Antibody Fv designs against a RelE/ParE family toxin

The target was a RelE/ParE family toxin from a type II toxin-antitoxin system of Thermodesulfobacteriota. The binding site covered a helix and the following loop, with a tryptophan flanked by hydrophobic residues, lysines and glutamates.

Target sequence: MKKVIFYETMAGKSPVEDFLDSLSSKQAQKAAWVFCLIEELQIVPTKYLKKLVDTDDIWEVRIDFANDIFRFLGFFDGAELIILNHSCPKTILQ

Starting Fv: VH: QVQLVQSGAEVKKPGASVKVSCKASGYTLTDYTISWVRQAPGQGLEWMGVIFTARNKFYAQKLQGRVTMTTDTSTSTAYMELRSLRSDDTAVYYCARTFDPEKPVWGQGTTVTVSS VL: DIQMTQSPSSLSASVGDRVTITCRASEDISDLHSWYQQKPGKAPKLLIYAASKLDTGVPSRFSGSGSGTDFTLTISSLQPEDFATYYCQQYYDGITFGQGTKLEIK

Folding the sequences together gives this model.
Amino acid sequence: MKKVIFYETMAGKSPVEDFLDSLSSKQAQKAAWVFCLIEELQIVPTKYLKKLVDTDDIWEVRIDFANDIFRFLGFFDGAELIILNHSCPKTILQ
Amino acid sequence: QVQLVQSGAEVKKPGASVKVSCKASGYTLTDYTISWVRQAPGQGLEWMGVIFTARNKFYAQKLQGRVTMTTDTSTSTAYMELRSLRSDDTAVYYCARTFDPEKPVWGQGTTVTVSS
Amino acid sequence: DIQMTQSPSSLSASVGDRVTITCRASEDISDLHSWYQQKPGKAPKLLIYAASKLDTGVPSRFSGSGSGTDFTLTISSLQPEDFATYYCQQYYDGITFGQGTKLEIK
């Protein structure tokens, strides 16, 4: 069973949670639904969860909102998907 | 054997509340989702909401504010409470274990009649 | 809310016929789509999930296809026990059912 974990800094801050809290109510509900499906489904559509080619086992969660697409990058630690940040792939690939 | 057994039929007046129970046997209730679906007489299926394994709850937008779904792990029982009942809430109410395509399970249904 | 529209709303067919029921989503739902069968007085029964995957124990005469907005349930050779109402369902964003298709014996 997969479990989605949002990364927390040593100061206890979670950039992903802060971003999610900044969304409209409808956007936040859609994001919550997608993360719950990733946890529940044995086979998650590549539209929602995809392993990035030519990376050190980095995974992308992609969530569509009307005119926007938000990407979350993370990695698996066993059955736990650790989500590092929202959007900017350049920041993660440093 | 995996089963979902629901509480018996209910007759309610408009403005009242109803709480339908759904007892799980043959599996651990919290290891799977539980959904609620209703069907008015002669009508199609209407999703009411879901409790995911991680206990996140999602309700159908039209029912938000009137519905509460809970679980009691000590009795392996899920509950759906619908408040401020109206005549168009007359339906058969089903609980179901969903999102596990290998073992989908539905309760037998609970008829709720709302009449003055 | 994502709306699911089935076509036709009812049809009559004979044992042995090939039957096709369609379902259209109001937006792209990928393959997060299911088909259910319901007989009078009974709870719905899952037939197809992930648009095309048969649930355990479902006869192979049932098949599902589609992705995006257009989905199809096909029964290749209709049997007497297949006369029922069929519902499509999306689980891409919340859950929504189609209005149903009643399949009757001709």
């Amino acid at each position: 069973m997969k479990k989605v974990i949002f990364y927390e800094t040593m100061a206890g801050k979670s950039p992903v949670e802060d971003f999610l809290d900044s969304l409209s109510s409808k956007q936040a509900q859609k994001a919550a639904w997608v993360f719950c499906l990733i946890e529940e489904l044995q086979i998650v559509p590549t539209k929602y969860l995809k392993k990035l080619v030519d990376t050190d086992d980095i995974w992308e969660v992609r969530i569509d909102f009307a005119n926007d697409i938000f990407r979350f990058l993370g990695f698996f630690d066993g059955a736990e998907l650790i989500i590092l940040n929202h959007s900017c792939p350049k920041t993660i690939l440093q | 054997q995996v089963q979902l057994v629901q509480s018996g039929a209910e007759v309610k007046k408009p403005g009242a509340s109803v709480k339908v129970s759904c007892k799980a046997s043959g599996y651990t209730l919290t290891d799977y989702t539980i959904s609620w679906v209703r069907q008015a007489p002669g009508q199609g299926l209407e999703w009411m909401g879901v409790i995911f394994t991680a206990r996140n709850k999602f309700y159908a937008q039209k029912l938000q504010g009137r519905v509460t779904m809970t679980t009691d792990t000590s009795t392996s029982t899920a509950y759906m409470e619908l408040r401020s009942l109206r005549s168009d809430d007359t339906a058969v109410y089903y609980c179901a274990r969903t999102f596990d395509p290998e073992k989908p399970v539905w309760g037998q249904g609970t008829t709720v009649t709302v009449s003055s | 809310d994502i709306q699911m529209t089935q076509s036709p709303s009812s049809l009559s067919a004979s044992v042995g016929d090939r039957v096709t029921i369609t379902c259209r989503a109001s937006e792209d739902i990928s393959d997060l789509h299911s088909w259910y069968q319901q007989k009078p007085g009974k709870a719905p029964k899952l037939l197809i999930y992930a648009a095309s995957k048969l649930d355990t124990g479902v006869p192979s005469r049932f098949s599902g296809s589609g992705s995006g907005t257009d989905f199809t349930l096909t029964i290749s050779s209709l049997q007497p026990e297949d006369f029922a109402t069929y519902y499509c369902q999306q689980y891409y964003d919340g859950i929504t059912f189609g209005q149903g298709t009643k399949l009757e014996i001709k």

Binder residues are labelled heavy or light, and all others belong to the target. Numbering is sequential along each chain and follows no antibody scheme. All structures were predicted, and each outcome came from comparing computed interfaces, with nothing measured.

At the start, both chains surrounded target Trp33. The heavy CDR2 loop lay along the helix from Ala32 to Glu40, while the light chain reached Lys30, Pro45, Lys47 and Tyr48. Each design was compared with the parent sequence, meaning the best one found up to that point.

Design 1 combined heavy Val50 to Ser with light Ser30 to Glu. The valine had rested on Trp33, and the serine had grazed Pro45 and Lys47. Predicted binding was reduced. Heavy Ser50 made no lasting contact, and although light Glu30 lay against Lys47, light Asp28 lost its salt bridge to that lysine. Either loss could have mattered.

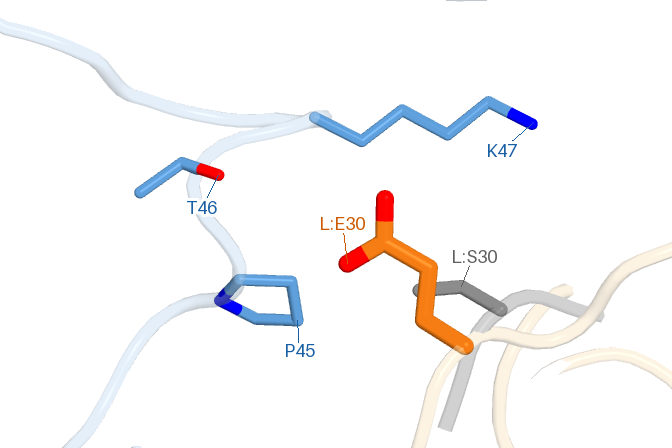
Light Ser30 to Glu near target Pro45 and Lys47, with the old side chain in gray, the new one in orange and target residues in blue. These views use one predicted model apiece and draw its polar contacts as dashes; a bond that most other predictions lack is treated as absent in the text.

Design 2 paired heavy Thr33 to Arg with light Leu32 to Arg. The threonine had only brushed Glu40, whereas the leucine had packed against Pro45 and Tyr48. The modelled interaction got far weaker, and the Fv could not be placed reliably. A charge on that hydrophobic patch was a plausible cause, though neither arginine was tried alone.

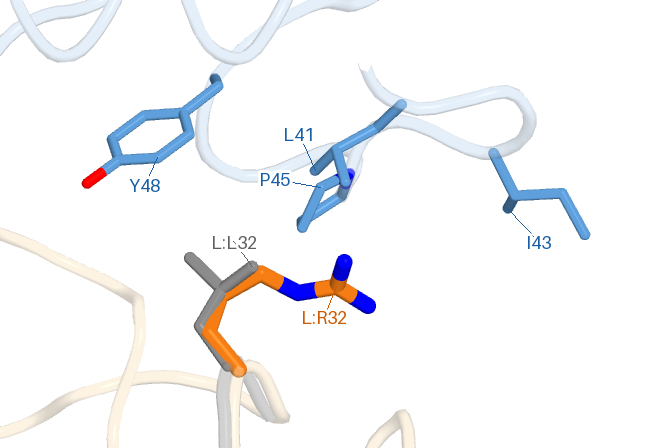
Light Leu32 to Arg, overlaid on the parent pose, near target Leu41, Ile43, Pro45 and Tyr48.

Design 3 changed heavy Glu102 to Met, at a position in marginal contact with Gln42. Predicted binding was essentially unchanged, and the edit was not kept. The methionine found no steady partner, suggesting that this position contributed little.

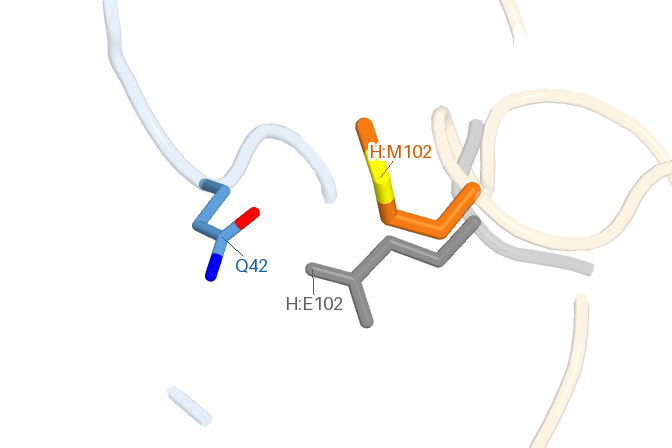
Heavy Glu102 to Met near target Gln42.

Design 4 carried light Leu32 to Ile and light Gly94 to Trp. The leucine had sat on Pro45 and Tyr48, and the glycine had scarcely reached Trp33. This design scored above the parent sequence and replaced it. Light Ile32 kept the same partners, while light Trp94 spread over Gln29, Lys30 and Trp33. Light Ser30 settled against Lys47, but some contacts were lost, including the light Asp28 salt bridge. The large new ring probably helped by burying more surface, although its effect was not separated from the isoleucine's.

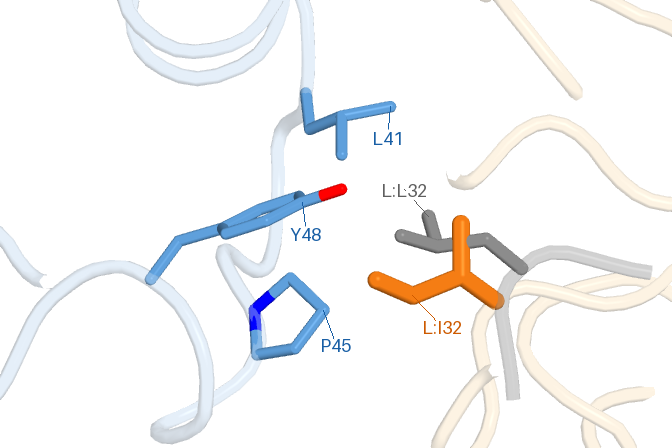
Light Leu32 to Ile beside target Leu41, Pro45 and Tyr48.

Design 5 changed heavy Phe58 to Leu, replacing a ring that had lain against Ala32 and Trp33. Predicted binding was greatly reduced. No dependable pose emerged, so the new contacts were unknown, but leucine may have been too small to cover this part of the helix.

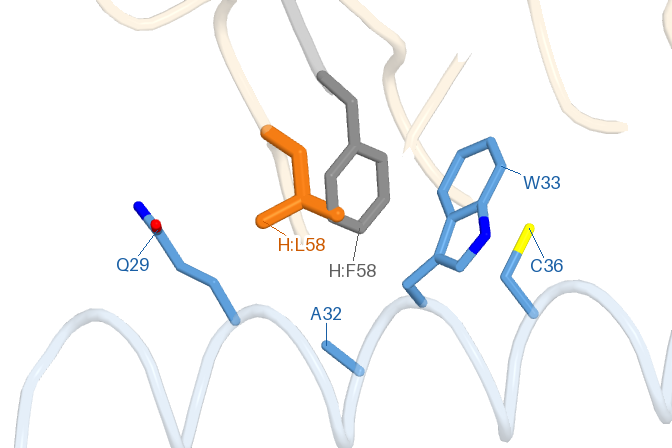
Heavy Phe58 to Leu with target Gln29, Ala32, Trp33 and Cys36.

In design 6, the edits were light Tyr92 to Arg and light Ile95 to Phe. The tyrosine had leaned on Lys47 and Tyr48 and made backbone hydrogen bonds to Lys30, Trp33 and Tyr48; the isoleucine had touched Trp33. The modelled interaction got weaker. Light Phe95 still met Trp33, and light Arg92 kept the backbone bonds, but it lost the tyrosine's packing and brought a positive charge close to Lys30. Repulsion likely contributed.

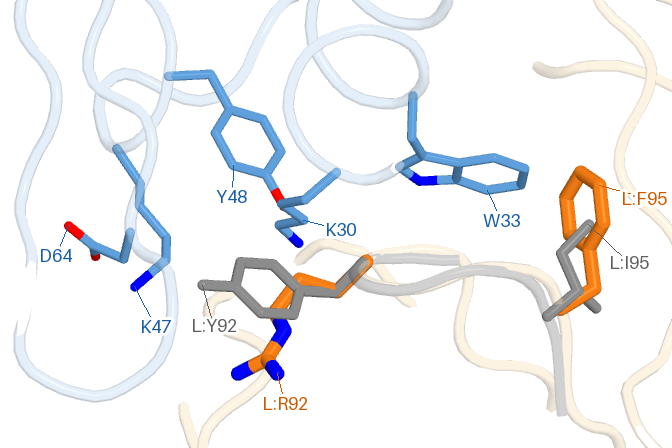
Light Tyr92 to Arg and light Ile95 to Phe among target Lys30, Trp33, Lys47 and Tyr48.

Design 7 joined heavy Asp31 to Tyr with light Tyr91 to Ile. The aspartate had been just within reach of Met1, while light Tyr91 had contacted Leu41 and made a backbone hydrogen bond to Trp33. It scored below the parent sequence. Heavy Tyr31 remained peripheral. Light Ile91 retained the backbone bond but missed Leu41, and heavy Phe52 came away from Leu37, pointing to looser hydrophobic packing.

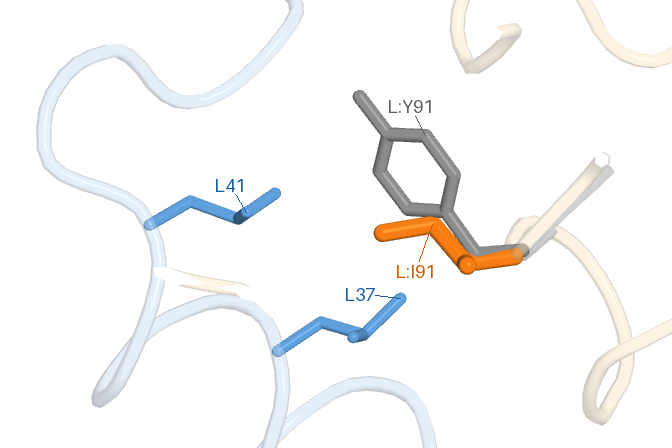
Light Tyr91 to Ile near target Leu37 and Leu41.

Design 8 changed heavy Phe52 to Ile, where the ring had spanned Trp33, Cys36, Leu37 and Glu40. The result scored far below the parent sequence and gave no trustworthy arrangement of the complex. A shorter, branched side chain presumably could not replace that broad, flat surface.

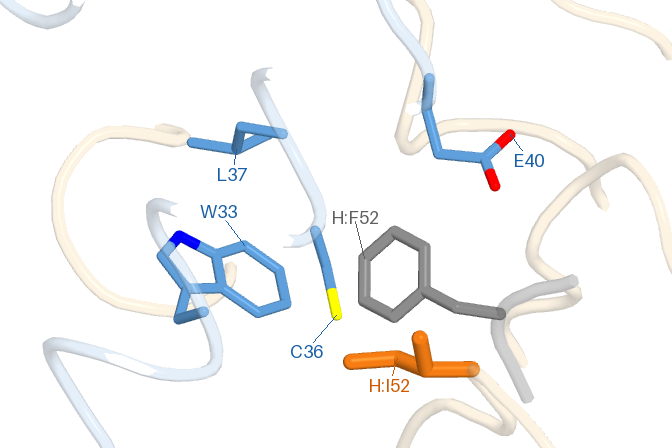
Heavy Phe52 to Ile with target Trp33, Cys36, Leu37 and Glu40.

Design 9 made the single edit light Tyr92 to Asp. Besides its backbone hydrogen bonds, the tyrosine had packed against Lys47 and Tyr48. Predicted binding was improved, and this became the parent sequence. The aspartate preserved the backbone bonds and added a salt bridge to Lys47 and a side-chain hydrogen bond to Tyr48. Heavy Phe99 also reached Leu41, and light Ile32 reached Lys47. A negative charge apparently suited the neighbouring lysines better than the ring had.

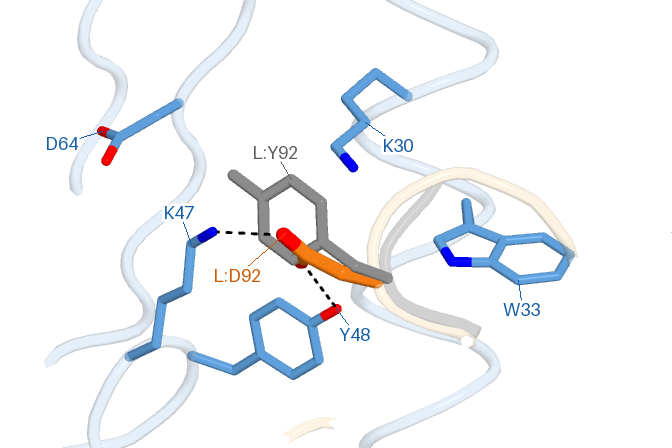
Light Tyr92 to Asp among target Lys30, Trp33, Lys47 and Tyr48.

Design 10 introduced heavy Phe58 to Trp and heavy Glu102 to Tyr. The old residues had covered Ala32 and Trp33 and skimmed Gln42, respectively. The modelled interaction got much weaker. Yet heavy Trp58 added Cys36 to its partners, heavy Tyr102 rested on Gln42, and heavy Val50 met Trp33. These contacts did not explain the drop.

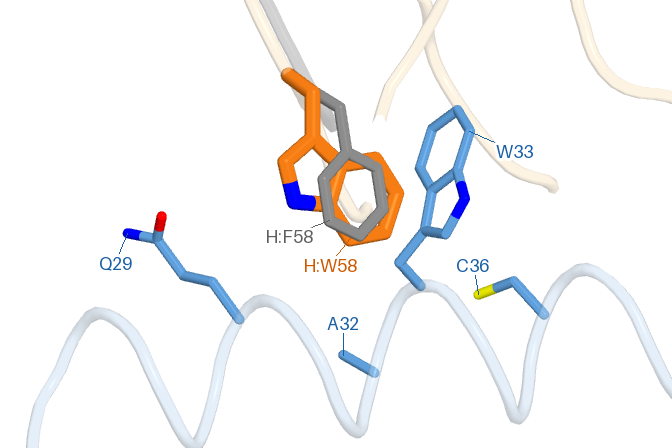
Heavy Phe58 to Trp beside target Gln29, Ala32, Trp33 and Cys36.

Design 11 combined heavy Ala54 to Asn with heavy Pro101 to Phe. The alanine had made only glancing contact with Glu39, as had the proline with Gln42. The modelled interaction got stronger, and both edits passed into the parent sequence. Heavy Asn54 hydrogen-bonded to Glu39, whereas heavy Phe101 had no consistent target contact. Heavy Val50 gained Trp33 and heavy Phe58 gained Cys36, while light Tyr91 lost Leu41. The amide donating a bond to the glutamate was the simplest explanation, but replacing proline could also have altered the heavy CDR3 loop.

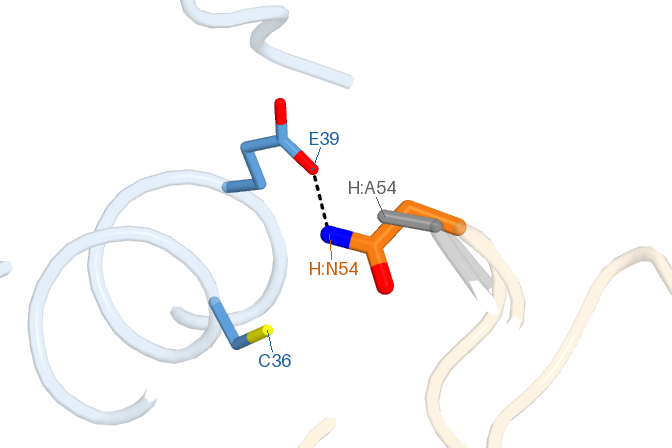
Heavy Ala54 to Asn near target Cys36 and Glu39.

Design 12 carried heavy Phe52 to Trp and heavy Phe58 to Ala. Between them, these rings had covered Ala32, Trp33, Cys36, Leu37 and Glu40. Predicted binding was reduced. Heavy Trp52 kept its predecessor's partners, but heavy Ala58 touched only Trp33, where heavy Trp47 gained contact and heavy Val50 lost it. Lost coverage at heavy position 58 probably contributed, though the tryptophan's own effect remained unknown.

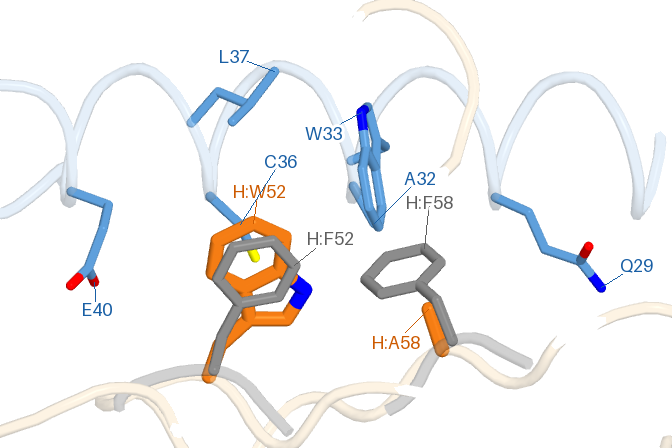
Heavy Phe52 to Trp and heavy Phe58 to Ala along target Ala32, Trp33, Cys36, Leu37 and Glu40.

Design 13 changed light Asp92 to Lys. In the parent sequence, the aspartate by now formed salt bridges with both Lys30 and Lys47, alongside its hydrogen bond to Tyr48. The modelled interaction got weaker. The lysine kept the backbone bonds and lay against Lys47, but the salt bridges and side-chain hydrogen bond disappeared, supporting a preference for negative charge here.

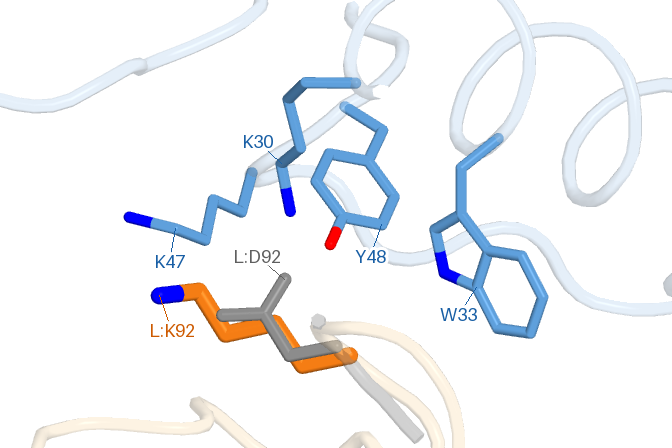
Light Asp92 to Lys among target Lys30, Trp33, Lys47 and Tyr48.

Design 14 paired heavy Phe52 to Leu with light Asp31 to Tyr. The phenylalanine had stretched from Trp33 to Glu40, and the aspartate had hardly met Pro45. It scored far below the parent sequence. Light Tyr31 packed against Pro45, while heavy Leu52 contacted Ala32, Trp33 and Cys36 but left Leu37 and Glu40. Neighbouring contacts shifted too, and hydrogen bonds to Glu39 and Glu40 were lost. Together with design 8, this suggested that the ring helped seat the heavy CDR2 loop.

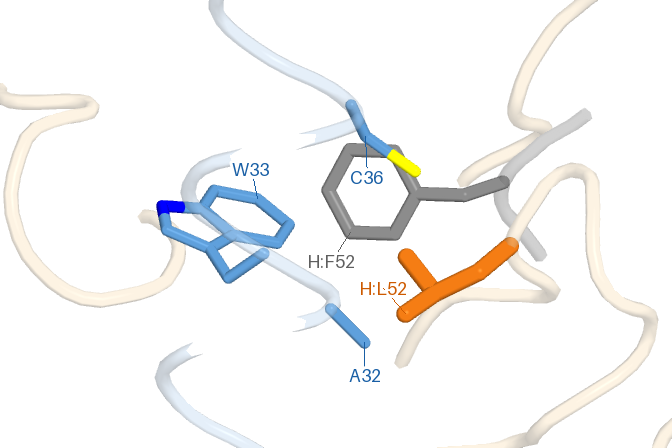
Heavy Phe52 to Leu, with the old binder overlaid on the new pose, near target Ala32, Trp33 and Cys36.

In design 15, light Ile32 to Phe accompanied light Asp92 to Gly. The isoleucine had touched Pro45, Lys47 and Tyr48, and the aspartate had bonded to Lys30, Trp33, Lys47 and Tyr48. Predicted binding was sharply reduced. Light Phe32 gained Leu37 and Leu41 but lost Lys47, and light Gly92 retained only the backbone bond to Trp33. The loss of that polar network likely outweighed any added packing.

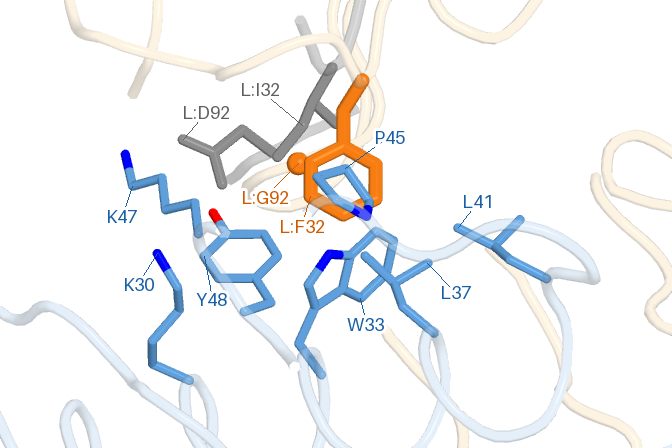
Light Asp92 to Gly and light Ile32 to Phe with target Lys30, Trp33, Leu37, Leu41, Pro45, Lys47 and Tyr48.

Design 16 changed light Asp31 to Glu, lengthening a side chain at the fringe of Pro45. It scored about level with the parent sequence, which was retained. The glutamate made no stable contact, consistent with a position outside the main interface.

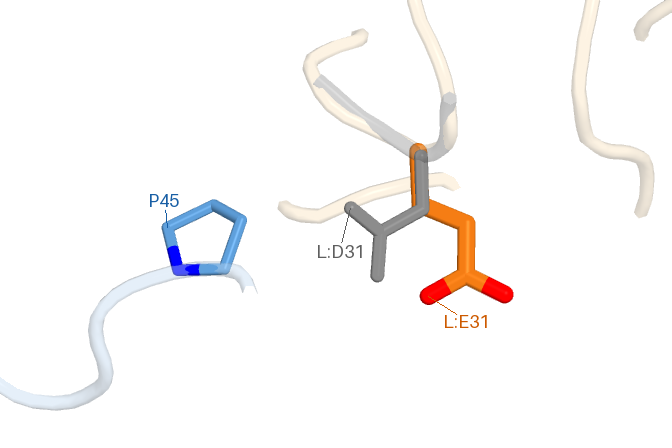
Light Asp31 to Glu near target Pro45.

Design 17 combined heavy Phe58 to Tyr with light Asp92 to Thr. The phenylalanine had rested on Ala32, Trp33 and Cys36, and the aspartate had paired with Lys30 and Lys47. The modelled interaction got far weaker. Heavy Tyr58 hydrogen-bonded to the backbone of Gln29 and Trp33 but left Cys36. Light Thr92 kept the hydrogen bonds without the salt bridges, and light Asp93 also lost its bridge to Lys30. The missing charge, the added ring hydroxyl or both may have been responsible.

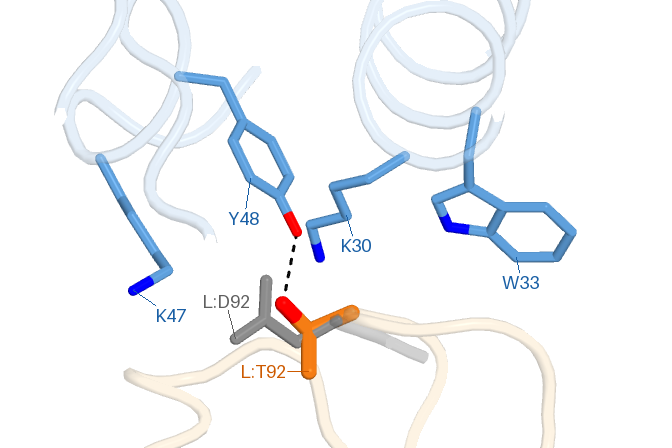
Light Asp92 to Thr among target Lys30, Trp33, Lys47 and Tyr48.

Design 18 changed heavy Thr53 to Leu. The threonine had packed against Glu40 and hydrogen-bonded to it through both backbone and side chain. Predicted binding was about the same, and the edit was not adopted. The leucine only brushed Glu40, so those bonds apparently added little, perhaps because water could replace them.

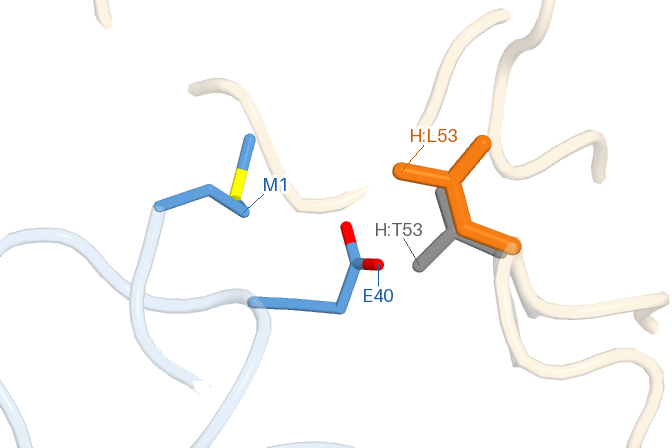
Heavy Thr53 to Leu near target Met1 and Glu40.

The best overall was design 11, which scored far above the start and had a confidently predicted interface. It carried light Leu32 to Ile, light Tyr92 to Asp, light Gly94 to Trp, heavy Ala54 to Asn and heavy Pro101 to Phe.

Final Fv: VH: QVQLVQSGAEVKKPGASVKVSCKASGYTLTDYTISWVRQAPGQGLEWMGVIFTNRNKFYAQKLQGRVTMTTDTSTSTAYMELRSLRSDDTAVYYCARTFDFEKPVWGQGTTVTVSS VL: DIQMTQSPSSLSASVGDRVTITCRASEDISDIHSWYQQKPGKAPKLLIYAASKLDTGVPSRFSGSGSGTDFTLTISSLQPEDFATYYCQQYDDWITFGQGTKLEIK

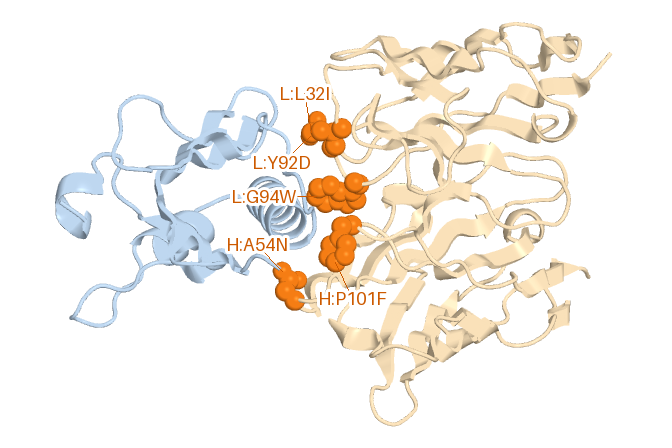
The final complex, with the target in pale blue, the binder in pale orange and side chains that differ from the start as orange spheres.

The predictions favored a hydrophobic enclosure for target Trp33 and its helix, built from heavy Val50, Phe52, Phe58 and Phe99 and light Trp94 and Ile95. Phenylalanine was preferred at heavy positions 52 and 58: an aliphatic replacement at either was very costly on its own, and designs with other rings there also scored lower, though always alongside a second edit. At light position 92, the predictions favored aspartate, facing target Lys30, Lys47 and Tyr48. They also supported a medium-sized hydrophobic residue at light 32, a large ring at light 94 and a hydrogen-bond donor at heavy 54, on the evidence of paired edits only.

The predictions argued against positive charge at light 92 and, less certainly, against arginine or phenylalanine at light 32 or giving up light Tyr91. Single edits at heavy 53, heavy 102 and light 31 made little difference, and added contacts did not by themselves ensure better predicted binding.